# Trial-by-Trial Substitutions in a Minibinder Against a JAB Domain-Containing Protein

The target is the JAB domain-containing protein from Metallibacterium scheffleri.

Target sequence: MSDQPQLTISRWIWRRLIGELHRRGQERRESGAFLLGVRQGPRASVRDFCCYDELDPSALDDGYVTLHSRGLKALWAQCRARQLDVVADVHTHPGPDTRQSTLDRRHPMVPVDGHIALIVPNFAHTTRWRLDGVGVHEYLENGWRSHVTPQDLLRLSWWP

Starting binder, a 91-residue minibinder and the baseline for trial 1: MKKFENTEEILDAFMDAMVDAVIENAPDDTVENSRQLFRIREQLKKILKKAEEAGATVEADFTAAITEELKKISGTLYVDGKPIEFTLDLQ

A model of the two together, with the target as the first chain:
């Protein structure tokens, strides 16, 4: 009744996402993506994703991911074309620590109450387990809430 | 004013105009502008959804204006003729 997952993503989309994050990071830089989907009340289903460097080629250049206004224009054009909306974001960290850095906390990619930001460890190199090691962070008006158990908010599903 | 078929088109056109104004007037654009754009879009989505549910007439003026003294970008949505102004403090 309570505490049901807020975000669902199919295993196929997750596998594709992890592969793209790994490829774009080249094991030397952080990479990231917006997760695009549909909402039903407090829940969202991920249907696609759009990597940051597809929206702005310079998005990965500064050692952490950034997106300026022109990248947002490209993002919303993609949302329009696919008839999807931004439901989460994800970026990688070089190592196993998926806590948010100071920069991550200060510069939310999506500064909207209730937004979920995911952090994938190890440049997305070793994510064999379903959600093992993924950091799940919820944006709130007065800060961030980090979830120790990712499965409380995020579920991988069999169906797309 | 442009004619639109639905509130989704209004949302898209309004936000494109806002972003174009930021790009044109802040060549050294900051992530704070991007944060404000995201917030404005979410506010606009909520207002348009309520207006659609109420059957209200919605029109928009997408010409963003900048005041050099204030460095603000503004756009206006009219819901049943009543104006709602959205502002971005250009950084």
């Amino acid at each position: 009744m309570s505490d049901q997952p807020q975000l669902t993503i199919s295993r196929w989309i997750w596998r594709r996402l992890i592969g793209e994050l790994h490829r774009r990071g080249q094991e030397r830089r952080e990479s990231g993506a917006f997760l695009l989907g549909v909402r039903q009340g407090p829940r969202a289903s991920v249907r696609d994703f759009c990597c940051y460097d597809e929206l702005d080629p310079s998005a990965l250049d500064d050692g952490y991911v950034t997106l300026h206004s022109r990248g947002l224009k490209a993002l919303w054009a993609q949302c329009r074309a696919r008839q999807l909306d931004v439901v989460a974001d994800v970026h990688t960290h070089p190592g196993p620590d998926t806590r948010q850095s100071t920069l991550d906390r200060r510069h939310p990619m999506v500064p909207v109450d209730g937004h979920i930001a995911l952090i994938v460890p190890n440049f997305a190199h070793t994510t064999r387990w379903r959600l093992d090691g993924v950091g799940v962070h919820e944006y709130l008006e007065n800060g961030w809430r980090s979830h120790v158990t990712p499965q409380d908010l995020l579920r991988l599903s069999w169906w797309p | 004013m442009k004619k639109f078929e639905n509130t989704e088109e209004i949302l898209d056109a309004f936000m494109d105009a806002m972003v174009d104004a930021v790009i044109e007037n802040a060549p050294d654009d900051t992530v704070e502008n991007s944060r404000q754009l995201f917030r404005i879009r979410e506010q606009l989505k909520k207002i348009l959804k309520k207006a659609e549910e109420a059957g209200a007439t919605v029109e928009a003026d997408f010409t963003a204006a900048i005041t050099e003294e204030l460095k603000k970008i503004s756009g206006t949505l009219y819901v049943d003729g009543k104006p709602i102004e959205f502002t971005l403090d250009l950084q």

The structures and the binding outcomes in this document are all computed predictions, not laboratory measurements.

Trial 1. The substitution is A to K at position 65 of the binder, in a loop. A65 is a small, nonpolar residue with no lasting contact to the target. The binder with K65 is predicted to bind the target as avidly as the baseline, so the baseline stays unchanged. K65 finds no lasting partner on the target either. A long, positively charged side chain replaces a tiny one, but with nothing of the target in reach, its charge probably has little to act on.

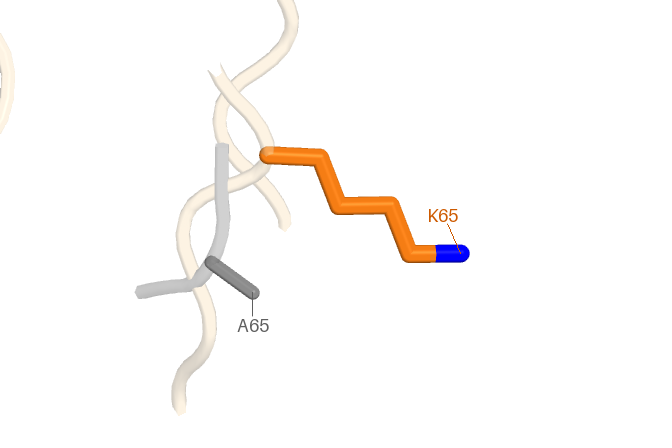
A to K at position 65, with the old side chain in gray and the new one in orange; no target residue, which would be blue, is close enough to be drawn. Each close-up shows one of several predicted models, with close polar atoms joined by dashes; the text goes by what most predictions agree on, which may be fewer bonds.

Trial 2. The substitution is T to D at position 67, in the same binder loop. T67 is polar and uncharged, and it has no steady contact with the target. Quick pass on T to D at position 67: it is predicted to be binding-neutral, and the baseline is kept. D67 also stands clear of the target. The new negative charge probably matters little for the same reason as before: no target residue is near enough to feel it strongly.

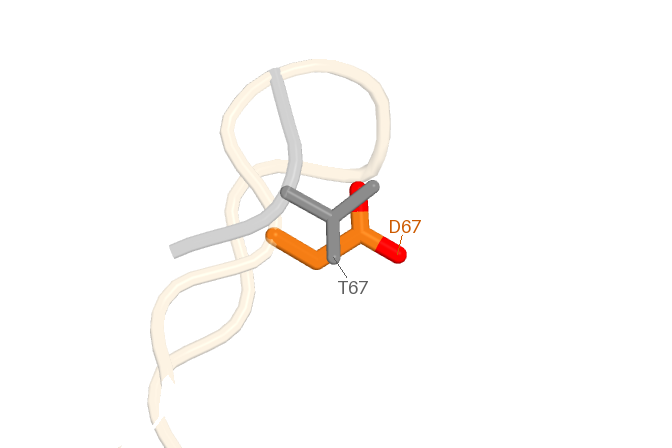
T to D at position 67, where no target residue is close enough to be drawn.

Trial 3. The substitution is V to T at position 19, in the binder's first helix. V19 packs against S69, K73 and W76, which lie along one helix of the target. If T19 is engineered into this binder, the target is predicted to find it a tighter partner. T19 is therefore carried forward in the new baseline. It still packs on S69 and K73, and it now hydrogen-bonds to W76 where V19 only packed. The binder's I23 also gains packing on K73. T is close to V in size but carries a hydroxyl group, so the likely benefit is a polar contact added at little cost in fit.

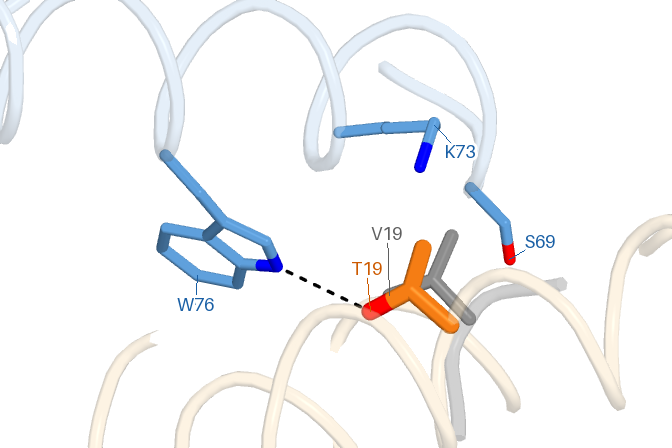
V to T at position 19, beside S69, K73 and W76 of the target.

Trial 4. The substitution is R to Y at position 35, in the binder's second helix. R35 packs on P111, in a target loop. In comparison to the baseline, the binder carrying Y35 is predicted to show no change in affinity for the target, and R35 stays. Y35 packs on both P108 and P111, and T19 adds packing on W76. Elsewhere, D12 loses its salt bridge with R80, while V31 and S34 lose their packing on H68. An aromatic ring generally suits proline, so the extra packing here may be offset by the contacts lost elsewhere.

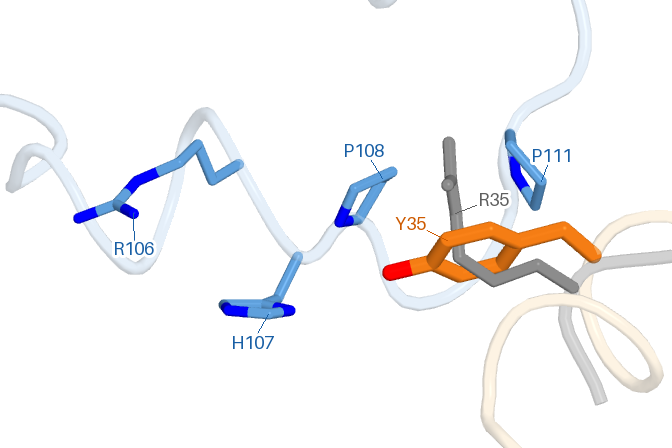
R to Y at position 35, with R106, H107, P108 and P111 of the target.

Trial 5. The substitution is I to S at position 23, in the first helix. I23 packs on S69, R70 and K73 of the target helix. The S23 variant of the binder is predicted to engage the target less strongly than the baseline does, so I23 is retained. S23 keeps only a hydrogen bond to S69. D29 gains a hydrogen bond to H68, but V31 loses its packing there. S is much smaller and more polar than I, and the likely cost is the broad nonpolar contact that I23 made with its neighbors.

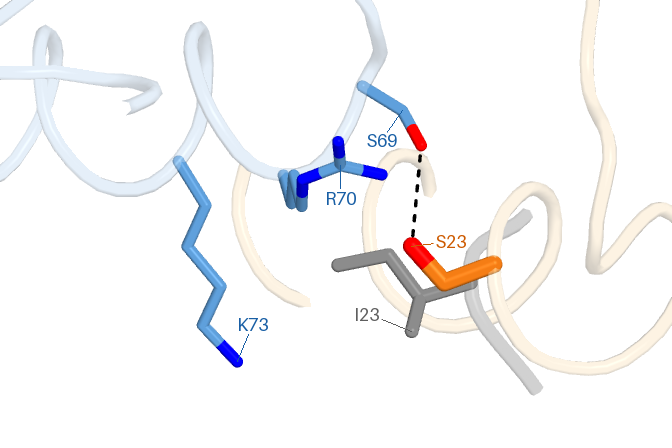
I to S at position 23, near S69, R70 and K73 of the target.

Trial 6. The substitution is D to Q at position 12, in the first helix. D12 packs on the target's R80 and forms a salt bridge with it. The binder with Q12 should bind the target as avidly as the baseline, by this prediction, and D12 remains. Q12 still packs on R80 but, being uncharged, cannot keep the salt bridge; S34 also loses its packing on H68. The charge pairing at position 12 therefore seems to add little that the remaining contact with R80 does not supply.

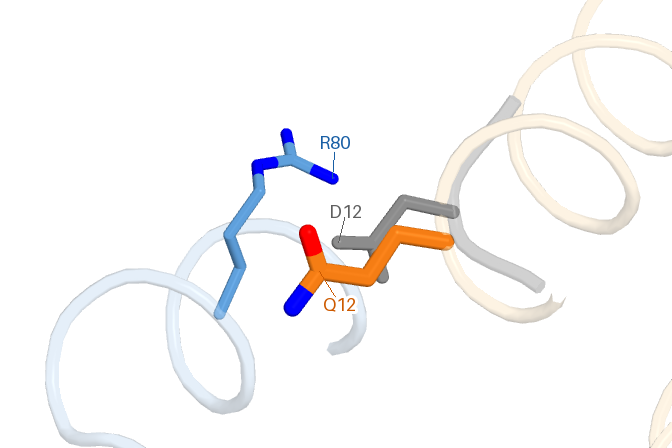
D to Q at position 12, facing R80 of the target.

Trial 7. The substitution is R to V at position 41, in the second helix. R41 does two jobs: it packs on W76 and forms a salt bridge with D85, an acidic residue in a target strand. Quick pass on R to V at position 41: it is predicted to hurt binding, and the baseline keeps R41. V41 still packs on W76 but has no charge to offer D85. The lost salt bridge is the likeliest reason for the weaker prediction.

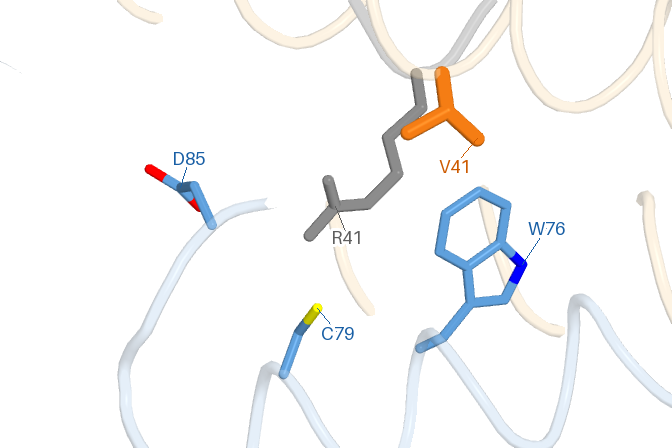
R to V at position 41, with W76, C79 and D85 of the target.

Trial 8. The substitution is D to P at position 16, in the first helix. D16 forms a salt bridge with the target's R80. If P16 is engineered into this binder, the target is predicted to find it an unchanged partner, and D16 stays in the baseline. P16 has only a marginal contact with R80, and its uncharged ring cannot replace the salt bridge. That pairing may therefore contribute little. P is also generally a risky residue inside a helix, a concern that an unchanged binding prediction does not remove.

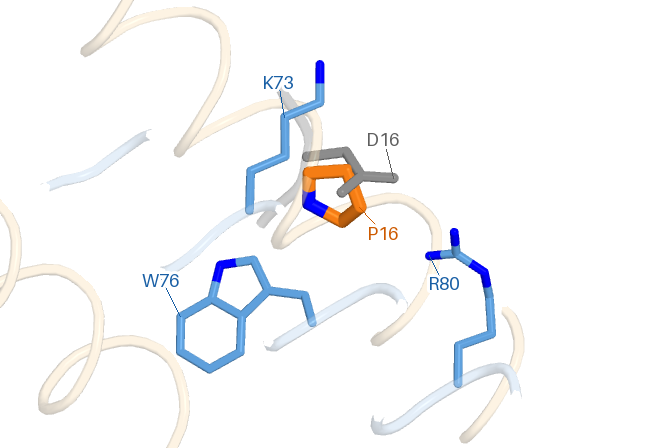
D to P at position 16, near K73, W76 and R80 of the target.

Trial 9. The substitution is D to T at position 29, in the loop between the binder's two helices. D29 packs on H68 and hydrogen-bonds to S69, reaching both its side chain and its backbone. In comparison to the baseline, the binder carrying T29 is predicted to show a loss of affinity for the target, so D29 is kept. T29 only packs on S69. D20 gains packing on K73, but V31 loses its packing on T66 and H68, and S34 loses its hydrogen bond to the backbone of L67. T has no negative charge, which probably makes it a poorer hydrogen-bonding partner for S69.

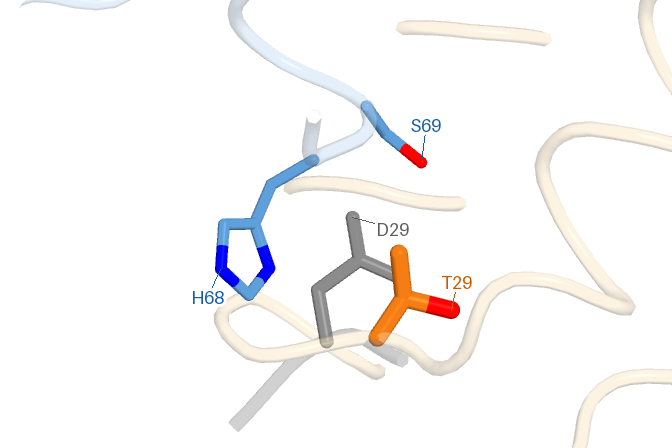
D to T at position 29, beside H68 and S69 of the target.

Trial 10. The substitution is E to L at position 42, in the second helix. E42 packs on V112, in a target loop. The L42 variant of the binder is predicted to engage the target as strongly as the baseline does, and E42 remains. L42 packs on V112 too. L is nonpolar and might be expected to suit V better than a charged residue would, yet the contact is simply preserved, which fits the unchanged prediction.

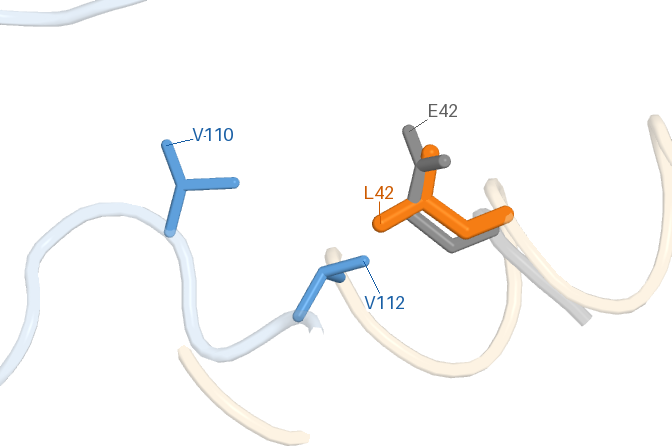
E to L at position 42, with V110 and V112 of the target.

Trial 11. The substitution is S to G at position 34, in the second helix. S34 hydrogen-bonds to the backbone of L67 and S69 and packs on H68 and L72. The binder with G34 should bind the target as avidly as the baseline, according to the prediction, and S34 is kept. G34, which has no side chain beyond hydrogen, retains only slight contact with S69 and L72, and V31 loses its packing on T66 and H68. The contacts do not explain why so much can be lost without a predicted penalty.

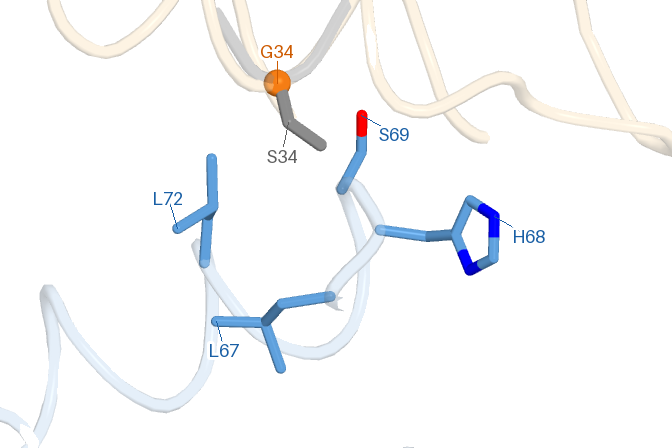
S to G at position 34, near L67, H68, S69 and L72 of the target.

Trial 12. The substitution is L to R at position 37, in the second helix. L37 packs on L72, a nonpolar residue in the target helix. Quick pass on L to R at position 37: it is predicted to hurt binding badly, and L37 stays. R37 packs on S69 and L72 and hydrogen-bonds to S69, while D29 gains packing on S69. In exchange, T19 loses its hydrogen bond to W76, I23 its packing on K73 and V31 its packing on H68. A long, charged side chain is probably a poor match for the nonpolar surface at L72, whatever new contacts it makes.

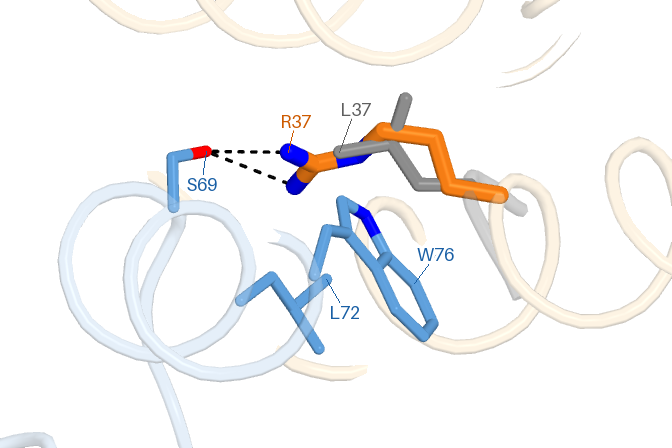
L to R at position 37, with S69, L72 and W76 of the target.

Trial 13. The substitution is V to I at position 31, near the start of the second helix. V31 packs on T66 and H68, in a target loop. If I31 is engineered into this binder, the target is predicted to find it an unchanged partner, and V31 remains in the baseline. I31 keeps both contacts and adds packing on H107. The side chain is slightly larger and equally nonpolar, so extra bulk alone seems to bring no advantage here.

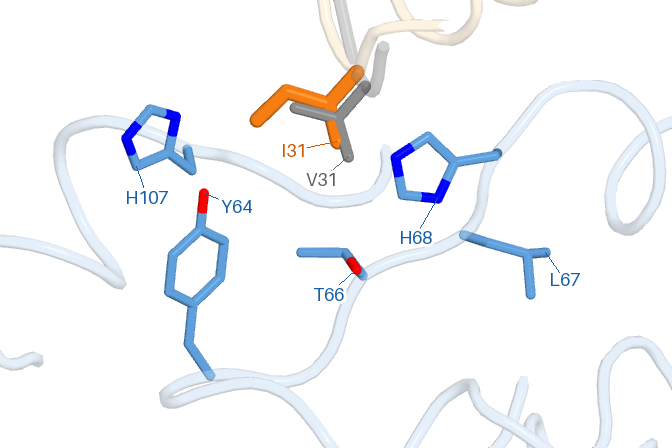
V to I at position 31, among Y64, T66, L67, H68 and H107 of the target.

Trial 14. The substitution is D to E at position 29, in the loop between the helices. D29 packs on H68 and hydrogen-bonds to both the side chain and the backbone of S69. In comparison to the baseline, the binder carrying E29 is predicted to show no change in affinity for the target, so D29 stays. E29 makes the same hydrogen bonds, still packs on H68 and adds packing on S69. E has the same charge as D and is only slightly longer, which probably lets it fill the same role.

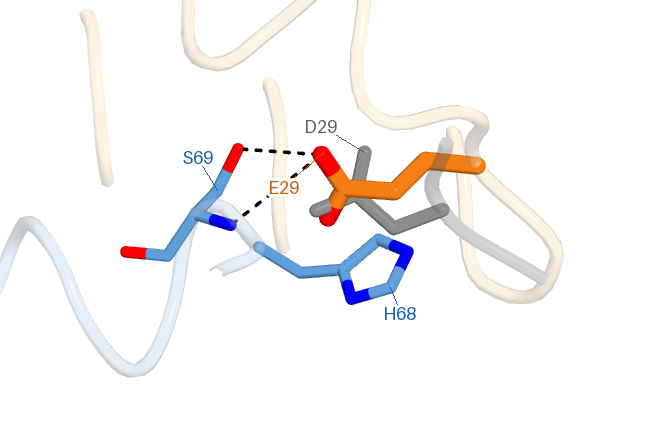
D to E at position 29, beside H68 and S69 of the target.

Trial 15. The substitution is R to H at position 41, in the second helix. R41 packs on W76 and forms a salt bridge with D85. The H41 variant of the binder is predicted to engage the target less strongly than the baseline does, and R41 is retained. H41 packs on W76 but makes no salt bridge. L37 gains packing on S69, while T19 loses its hydrogen bond to W76, I23 its packing on K73 and S34 its hydrogen bond to the backbone of S69. H is shorter than R and usually uncharged near neutral pH, so losing the partner for D85 is again the likely cost.

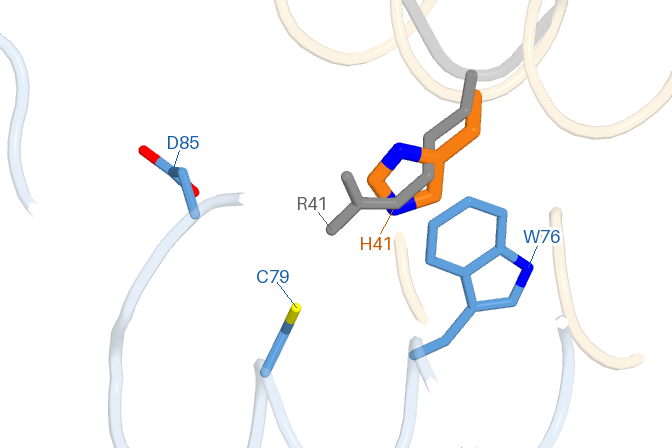
R to H at position 41, with W76, C79 and D85 of the target.

Trial 16. The substitution is D to E at position 16, in the first helix. D16 forms a salt bridge with R80. The binder with E16 should bind the target as avidly as the baseline, as far as the prediction shows, and D16 is kept. Although E carries the same charge, E16 settles into no steady contact with the target. Losing the salt bridge again carries no predicted penalty, which suggests that it adds little.

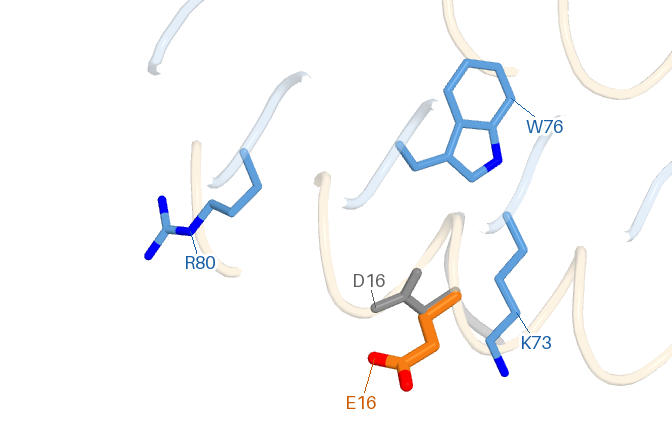
D to E at position 16, near K73, W76 and R80 of the target.

Trial 17. The substitution is V to T at position 31, near the start of the second helix. V31 packs on T66 and H68. Quick pass on V to T at position 31: it is predicted to help binding, and T31 joins T19 in the new baseline. T31 keeps its packing on H68 but not on T66, and S34 loses its packing on H68. The listed contacts do not account for the gain. T is similar in size to V but more polar, which may suit this edge of the interface better.

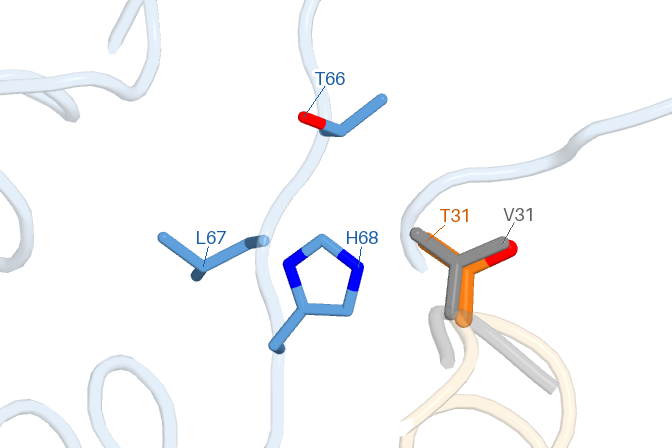
V to T at position 31, with T66, L67 and H68 of the target.

The overall best design is the baseline after trial 17. It differs from the starting binder by V to T at positions 19 and 31, and it is predicted to bind far more strongly than the start.

Final binder sequence: MKKFENTEEILDAFMDAMTDAVIENAPDDTTENSRQLFRIREQLKKILKKAEEAGATVEADFTAAITEELKKISGTLYVDGKPIEFTLDLQ

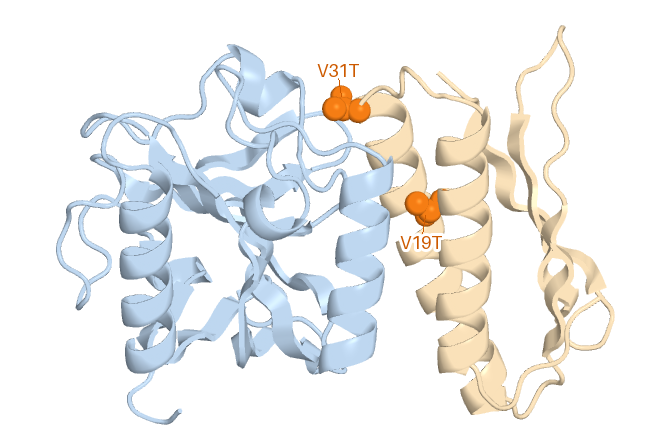
The whole final complex, with the target in pale blue, the binder in pale orange, and the side chains that differ from the start shown as orange spheres.

What does this target want from a binder? The predictions favor two helices lying against the target helix that runs from S69 to R80, with the loop between them reaching H68 and S69. At position 19, a small side chain that can both pack and hydrogen-bond is preferred, beside S69, K73 and W76. Position 23 favors a bulky nonpolar residue over a small polar one. Position 37 calls for a nonpolar residue against L72, and a positive charge there is the change to avoid most.

Charge matters at particular places. Position 41 favors R, which can pack on W76 and pair with D85; neither V nor H replaces it. Position 29 favors an acid, D or E, that hydrogen-bonds to S69. By contrast, the acidic residues facing R80 at positions 12 and 16 look replaceable, although P within a helix remains a risk.

At position 31, T is favored over V and I, though the reason is uncertain. Positions 34, 35 and 42 tolerate the substitutions tried, and the loop positions 65 and 67 offer little leverage. F38 packs into a largely nonpolar patch formed by F34, L72, L75, W76, V110 and P111; it was never varied, so keeping it is a sensible precaution rather than a tested lesson.